# Side chains at the interface of a minibinder and a PPPDE domain

A glutamate projects from a loop of the target, a PPPDE domain-containing protein from Dothideomycetidae, and meets a pair of arginines on a 93-residue minibinder. The structures and binding effects described here all come from computation, with no experiment behind them.

Target sequence: MAHAPTMTTVHINIIVYKGSPLDYTQYRHTALWLRFADGSPSLLAHIIGPLGGFIFEWKQSSKPWETQRYAKTVDVGCLTVAATPTQTVQALQSTPIKNRDREFNCQTWVENALKRLKDAGFLSEEAYSKGVDGMVEAIAEAEAEDTEELE

Starting binder sequence: KKVITVEALRKLFRMYKKLSKEEKKKFIEELKEEIEEVVEEIVKEKEEKGYKVEVHFDEDEIKYYLILTPSNGGGKKKKLNIQWLILIKILKR

The predicted pose of the binder on its target:
């Protein structure tokens, strides 16, 4: 207690951003948003970079929806165990970044990160299923062409 | 029940894009009731977000789209392609 970091309930969301330069399904960006019940600053964790050069990034992000690229927040759920913010980020960072796989991007990284948590017992099957299903639906809402404004 | 992976999503979309108009028509006819149920679900979701929704079918492109009108008059009408969302919701059933 005196010197140990405080373990707390961790809530996970997936933040989905519109693709650029065009909002195609494969260009939509996804990130994990972590909220901590003890009031620690919320964190965004994802991979960034060009195809073949992805790296893991995390940062404080209290309002990830405050951007014109924001599309949707997908609920996942809570970790099954209490953890510190550092433990949570380290667990996510252990998710392999497969830069040699042409089908690999931020979407597959998020799916793999959640599956690893589930397989390790840190995320329920229900939370995993809800999160991945919601992410896939959010990706499917991508506008393959610009939405036309009508009079 | 089933979790649809990102890989499965991409394979489904690639497969659908390769279908001929006749194959797409056959798909829609065979799953007409399921598609209608999914479209109603999508419409309800958009209405809950403050839109008046019109459902349209494009007979040239063989696809469903929505015309969304903000109910409060605070925005412009939007045309939204929902064919990909329909495919995903059908697959989950």
């Amino acid at each position: 207690m005196a010197h140990a970091p405080t373990m707390t309930t961790v809530h996970i969301n997936i933040i989905v951003y519109k693709g650029s330069p065009l909002d195609y399904t494969q260009y939509r960006h996804t990130a994990l948003w972590l909220r901590f019940a003890d009031g620690s600053p919320s964190l965004l964790a994802h991979i960034i970079g060009p195809l073949g050069g992805f790296i893991f990034e995390w940062k404080q992000s209290s309002k990830p929806w405050e951007t014109q690229r924001y599309a949707k927040t997908v609920d996942v759920g809570c970790l099954t165990v209490a953890a510190t913010p550092t433990q949570t980020v380290q667990a996510l960072q252990s998710t392999p970044i497969k830069n040699r796989d042409r089908e690999f991007n931020c979407q597959t990284w998020v799916e793999n990160a959640l599956k690893r948590l589930k397989d390790a017992g840190f995320l329920s099957e229900e939370a995993y299923s809800k999160g991945v299903d919601g992410m896939v639906e959010a990706i499917a809402e991508a506008e393959a062409e610009d939405t036309e404004e009508l009079e | 029940k089933k979790v649809i992976t990102v890989e499965a999503l991409r394979k489904l979309f690639r497969m659908y894009k390769k279908l001929s108009k006749e194959e797409k028509k056959k798909f829609i006819e065979e799953l007409k009731e399921e598609i209608e149920e999914v479209v109603e679900e999508i419409v309800k979701e958009k209405e809950e977000k403050g839109y008046k929704v019109e459902v349209h079918f494009d007979e040239d492109e063989i696809k469903y789209y929505l015309i969304l009108t903000p109910s409060n008059g605070g925005g412009k009408k939007k045309k939204l392609n929902i064919q990909w969302l329909i495919l995903i919701k059908i697959l989950k059933r």

That glutamate is Glu103. The binder's first helix lies beside it, while its third helix covers a target helix bearing Asp133, Val136, Glu137 and Ala140. All edits are to the binder, and residues numbered above 100 belong to the target.

## The Glu103 loop and the facing helix

The first mutant combines R10N, F13Y and K77Y. Binder Arg10 forms a salt bridge with Glu103 and hydrogen-bonds to its backbone, Asn105 and Gln107. Phe13 rests on target Thr25, and Lys77 makes a backbone hydrogen bond with Leu150. This form is predicted to perform worse than the starting design. Asn10 only grazes Glu103, Tyr13 only brushes target Gln26, and Tyr77 lies against Leu150 and Glu151 without the backbone bond. Short, neutral asparagine probably cannot replace arginine's network, though the other losses may contribute.

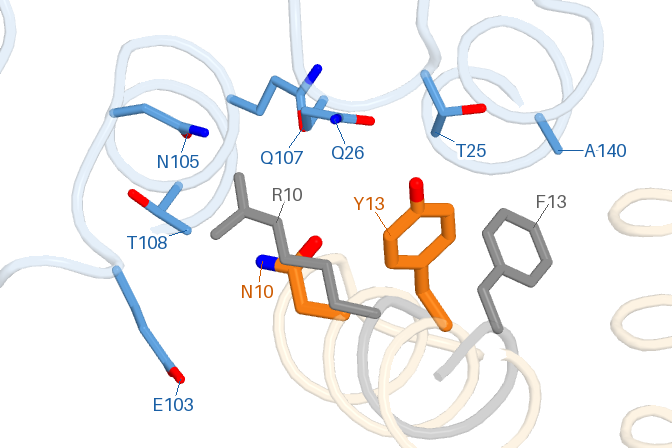
R10N and F13Y near target Thr25, Gln26, Glu103, Asn105 and Gln107, with old side chains gray, new ones orange and target residues blue. These views use one predicted model apiece and draw its polar contacts as dashes; the text goes by what most predictions agree on, which may be fewer bonds.

T5R, I88R and K92N alter loop residue Thr5, which touches Glu111, and the third helix, where Ile88 covers Val136 and Lys92 engages Asp133 and Glu137. Predicted binding strength is far lower than for the starting design. No reliable pose emerges. Placing a charge against nonpolar Val136 and removing one from beside the acids are both plausible causes.

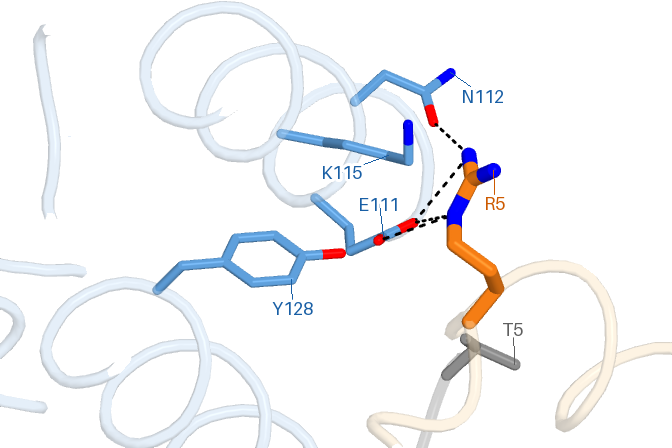
T5R with target Glu111, Asn112, Lys115 and Tyr128.

## The edges of the site

The next mutant carries K2Q, K77R and L80V. Binder Lys2 and strand residue Leu80 skim Asp133 and Glu143, respectively, while Lys77 bonds to Leu150. The set is predicted to roughly match the starting design, which is retained. Gln2 and Val80 remain marginal, and Arg77 keeps the backbone bond, which needs no particular side chain.

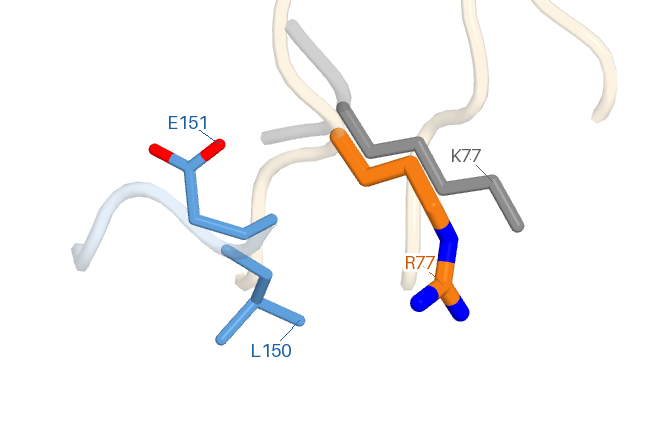
K77R with target Leu150 and Glu151.

I4L changes a loop residue lightly touching Glu111, Val132, Asp133 and Val136, and K92E reverses the charge facing Asp133 and Glu137. Together they greatly weaken predicted binding. The complex cannot be modelled with confidence. Repulsion between Glu92 and the target's acids is the likelier explanation, although Leu4 is not tested alone.

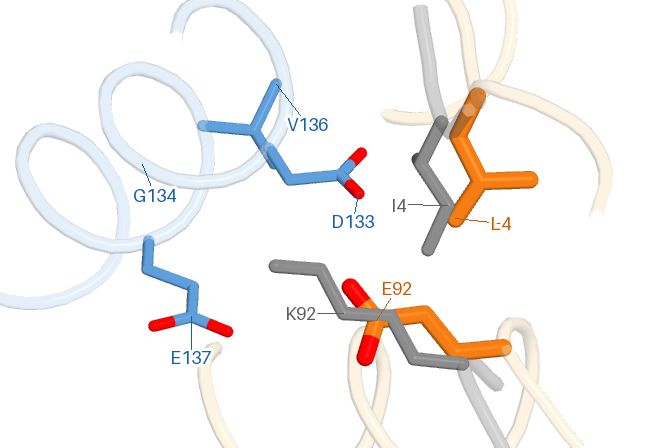
K92E and I4L with target Asp133, Val136 and Glu137.

E7L, K49E and H56G fall in the first helix, second helix and first strand, at residues with no lasting target contact. This form is predicted to perform better than the starting design, and all three edits are carried forward. Leu7 packs against Glu103 and Thr108, Glu49 pairs with target Lys72, and Gly56 stays off the interface. Binder Lys46 also gains a salt bridge with Glu141. Added packing and better-matched charges probably both help.

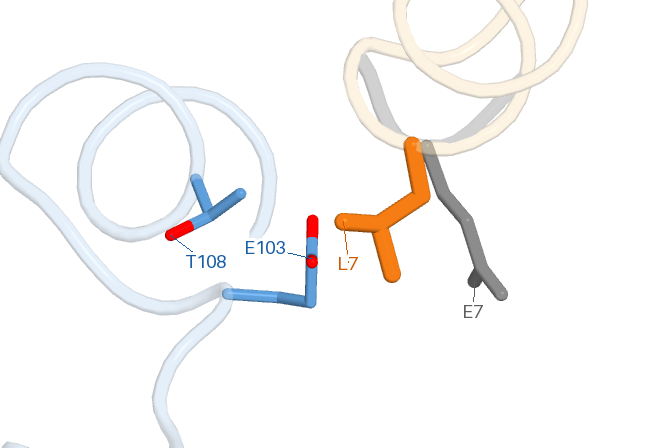
E7L with target Glu103 and Thr108.

## The Val136 patch and its surroundings

R10Y, I88L and K92S change the arginine at Glu103, the isoleucine on Val136 and the lysine bridging Asp133 and Glu137. Predicted binding strength is lower than for the best design so far. Tyr10 still hydrogen-bonds to Asn105 and Gln107 but releases Glu103. Leu88 keeps Val136 covered, while Ser92 makes no lasting contact. The lost positive charges are the likely cost on this acidic surface.

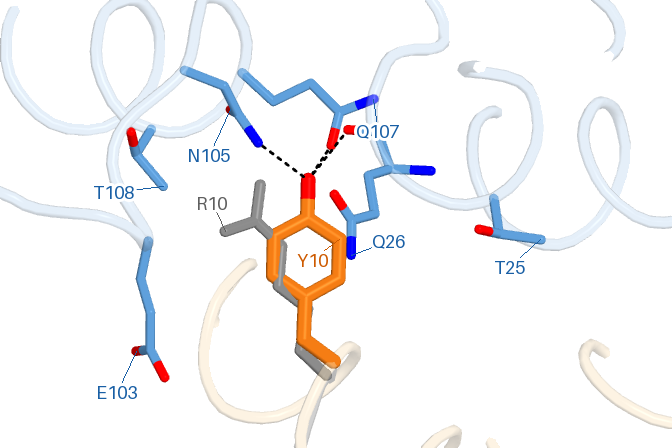
R10Y with target Glu103, Asn105, Gln107 and Thr108.

In the mutant with L9F, L80I and K89I, the replaced Leu9 sits against Val136 and Ile139, Leu80 grazes Glu141, and Lys89 pairs with Glu137. The set is predicted to fall far short of the best design so far. Its placement on the target is uncertain. Phenylalanine may crowd the nonpolar patch, and isoleucine cannot supply the salt bridge at position 89.

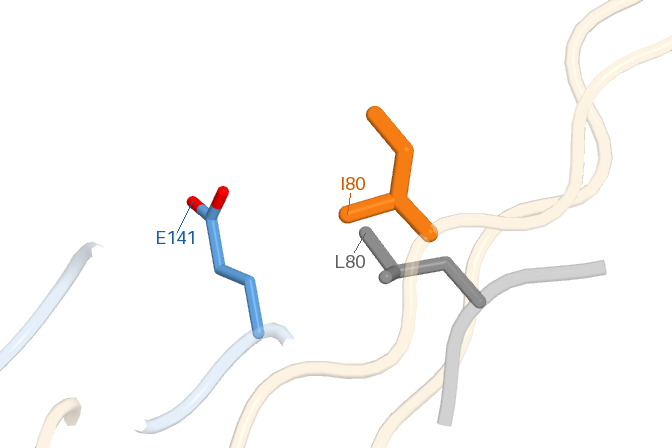
L80I beside target Glu141, with the mutant laid onto the earlier design's pose.

V3M and F13I replace loop residue Val3, which touches Ser129 and Val132, and Phe13, which now rests on Ala140. The pair strengthens predicted binding and joins the best design so far. Met3 extends its contacts to Tyr128 and Asp133, Ile13 settles on target Thr25, and binder Leu9 gains Ala140. Methionine's reach may cover more surface, while the smaller isoleucine may leave room for Leu9.

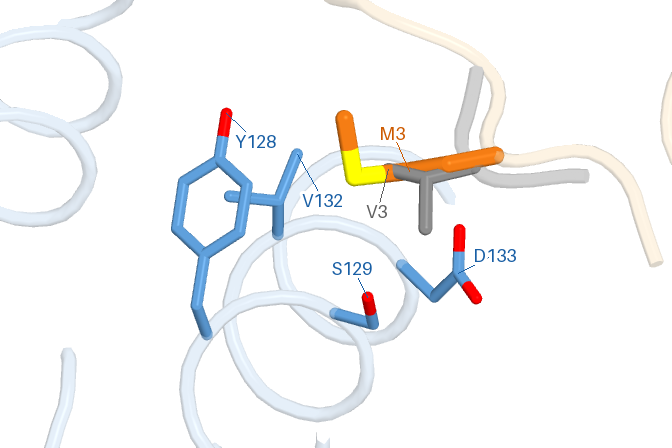
V3M with target Tyr128, Ser129, Val132 and Asp133.

## The first helix and its neighbors

R10Y is next paired with L66F. Arg10 holds Glu103, Asn105 and Gln107, whereas Leu66, in the second strand, has no steady target contact. This form is predicted to perform far worse than the best design so far. It yields no dependable pose. Loss of the charge facing Glu103 is the likelier cause, though the earlier Tyr10 mutant did keep a pose.

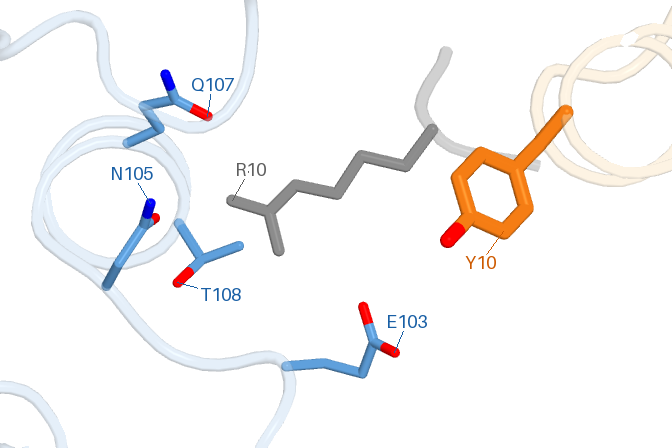
R10Y near target Glu103, Asn105 and Gln107, with the mutant laid onto the earlier design's pose.

R10T replaces the same arginine, and K63G removes a strand lysine that just reaches Glu145. Predicted binding strength is far lower than for the best design so far. Neither new residue keeps a contact, and the binder shifts, pulling Ile4 and Leu9 off Val136 and Leu7 off Thr108. This suggests that Arg10 helps position the whole helix, although glycine could also loosen the strand.

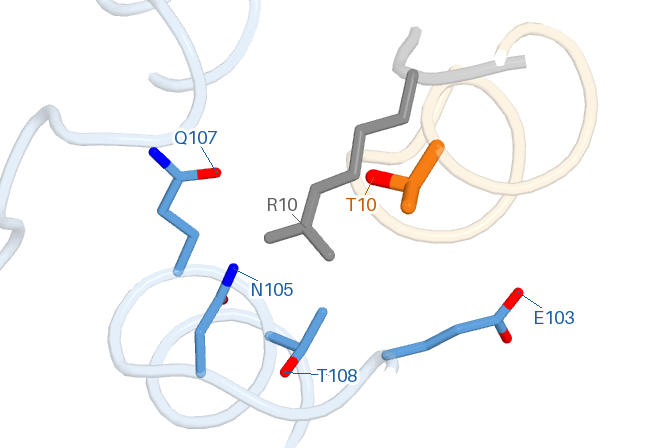
R10T with target Glu103, Asn105, Gln107 and Thr108.

V6M, L9M and R10Q all lie in the first helix. Val6 nestles against Gln107, Thr108 and Glu111, Leu9 covers Val136, Ile139 and Ala140, and Arg10 engages the Glu103 loop. The set is predicted to underperform the best design so far by a wide margin. No convincing arrangement is found. The longer methionines may fit poorly, and glutamine lacks arginine's charge.

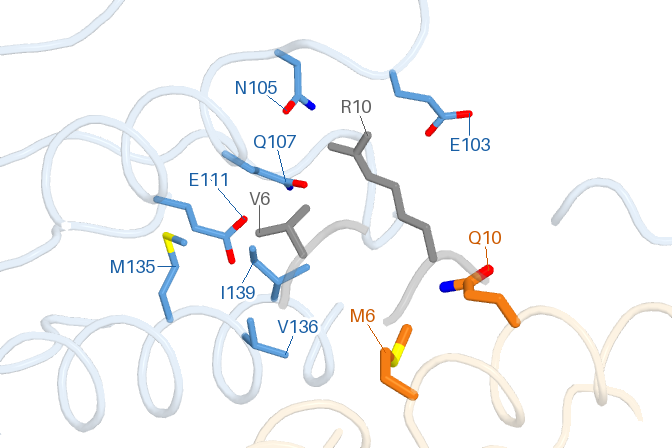
V6M and R10Q near target Glu103, Gln107, Glu111 and Val136, with the mutant laid onto the earlier design's pose.

I13Q, K46E and K92H replace the isoleucine on target Thr25 and the lysines paired with Glu141 and Glu137, respectively. Lys46 also lies near the like charge of target Lys72. These edits sharply weaken predicted binding. The binder has no well-defined pose. Glu46 might suit Lys72 but would repel Glu141, and mostly neutral histidine is probably a poor partner for Glu137.

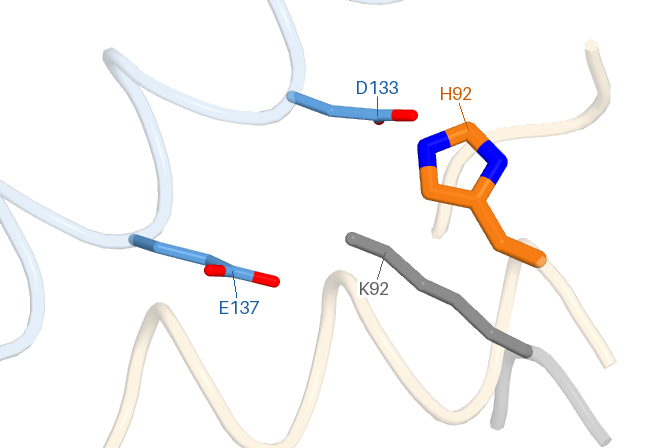
K92H near target Asp133 and Glu137, with the mutant laid onto the earlier design's pose.

The mutant with V6E, L9V and L85Y changes Val6 against Glu111, Leu9 on the Val136 patch and third-helix Leu85 against Glu137. It is predicted to perform far worse than the best design so far. Again the pose is unresolved. Glu6 would crowd an acid against Glu111, and valine may be too short to fill leucine's place.

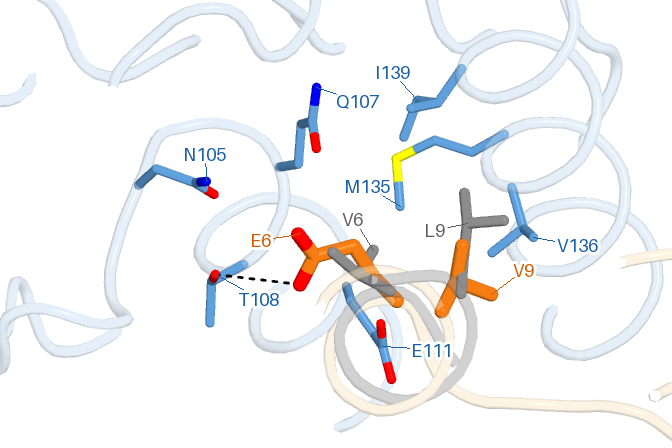
V6E and L9V with target Gln107, Glu111, Val136 and Ile139.

## The second helix, the sheet and the third helix

L31K, L66F and L91A replace leucines in the second helix, second strand and third helix, none in steady contact with the target. Predicted binding strength is higher than for the best design so far, and all three edits are kept. The new residues also stay off the interface, while Arg10 adds a contact with target Gln26. The contacts do not clearly explain the gain. That Phe66 is tolerated here points further to Tyr10 in their earlier pairing.

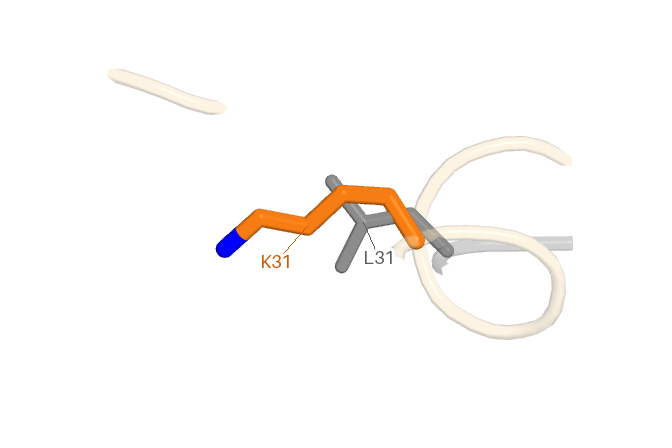
L31K, with no target residue close enough to be drawn.

R14N, E45Y and I88W change first-helix Arg14, paired with Glu103, second-helix Glu45, near the like charge of Glu137, and Ile88 on Val136. The set is predicted to underperform the best design so far. Asn14 and Tyr45 make no lasting contact. Trp88 still covers Val136, but binder Met3 loses Tyr128 and Val132, and Val6 loses its packing against Glu111. The missing salt bridge and tryptophan's bulk may both contribute.

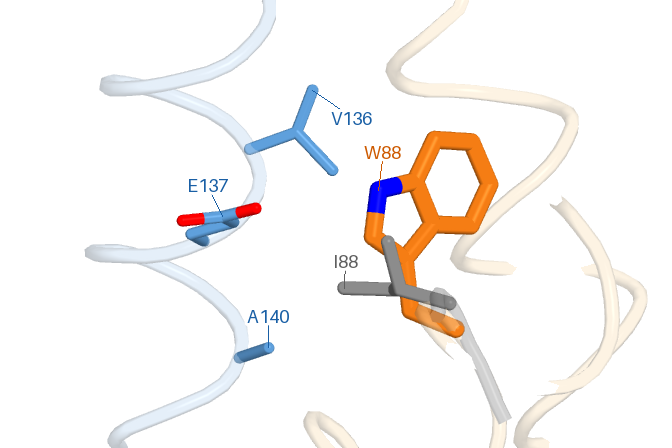
I88W with target Val136, Glu137 and Ala140.

## The interface as a whole

The best design overall carries V3M, E7L, F13I, L31K, K49E, H56G, L66F and L91A. It is predicted to bind far better than the starting design, with a confidently modelled interface.

Final binder sequence: KKMITVLALRKLIRMYKKLSKEEKKKFIEEKKEEIEEVVEEIVKEKEEEGYKVEVGFDEDEIKYYFILTPSNGGGKKKKLNIQWLILIKIAKR

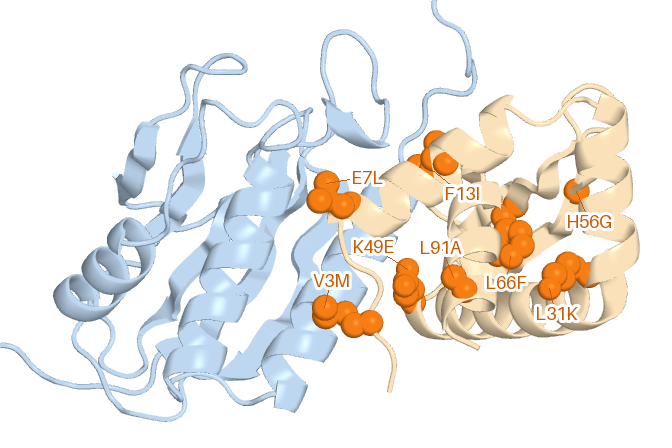
The final complex, with the target pale blue, the binder pale orange and side chains that differ from the start as orange spheres.

Because the edits come in groups, each position's preference is an inference. The predictions favor positive charges facing the target's acids: binder Arg10 and Arg14 at Glu103, Lys89 and Lys92 at Glu137 and Asp133, and Lys46 at Glu141. Target Lys72 instead suits an acid at position 49.

Between these charges, they favor aliphatic side chains of fitting size: Val6 and Leu7 beside Thr108, Leu9 and Ile88 on Val136, Ile13 on target Thr25, and Met3 against Tyr128 and Val132. They disfavor replacing Arg10 or Lys92 with neutral residues, placing acids opposite Glu111 or Glu137, and putting charges or large rings on the Val136 patch.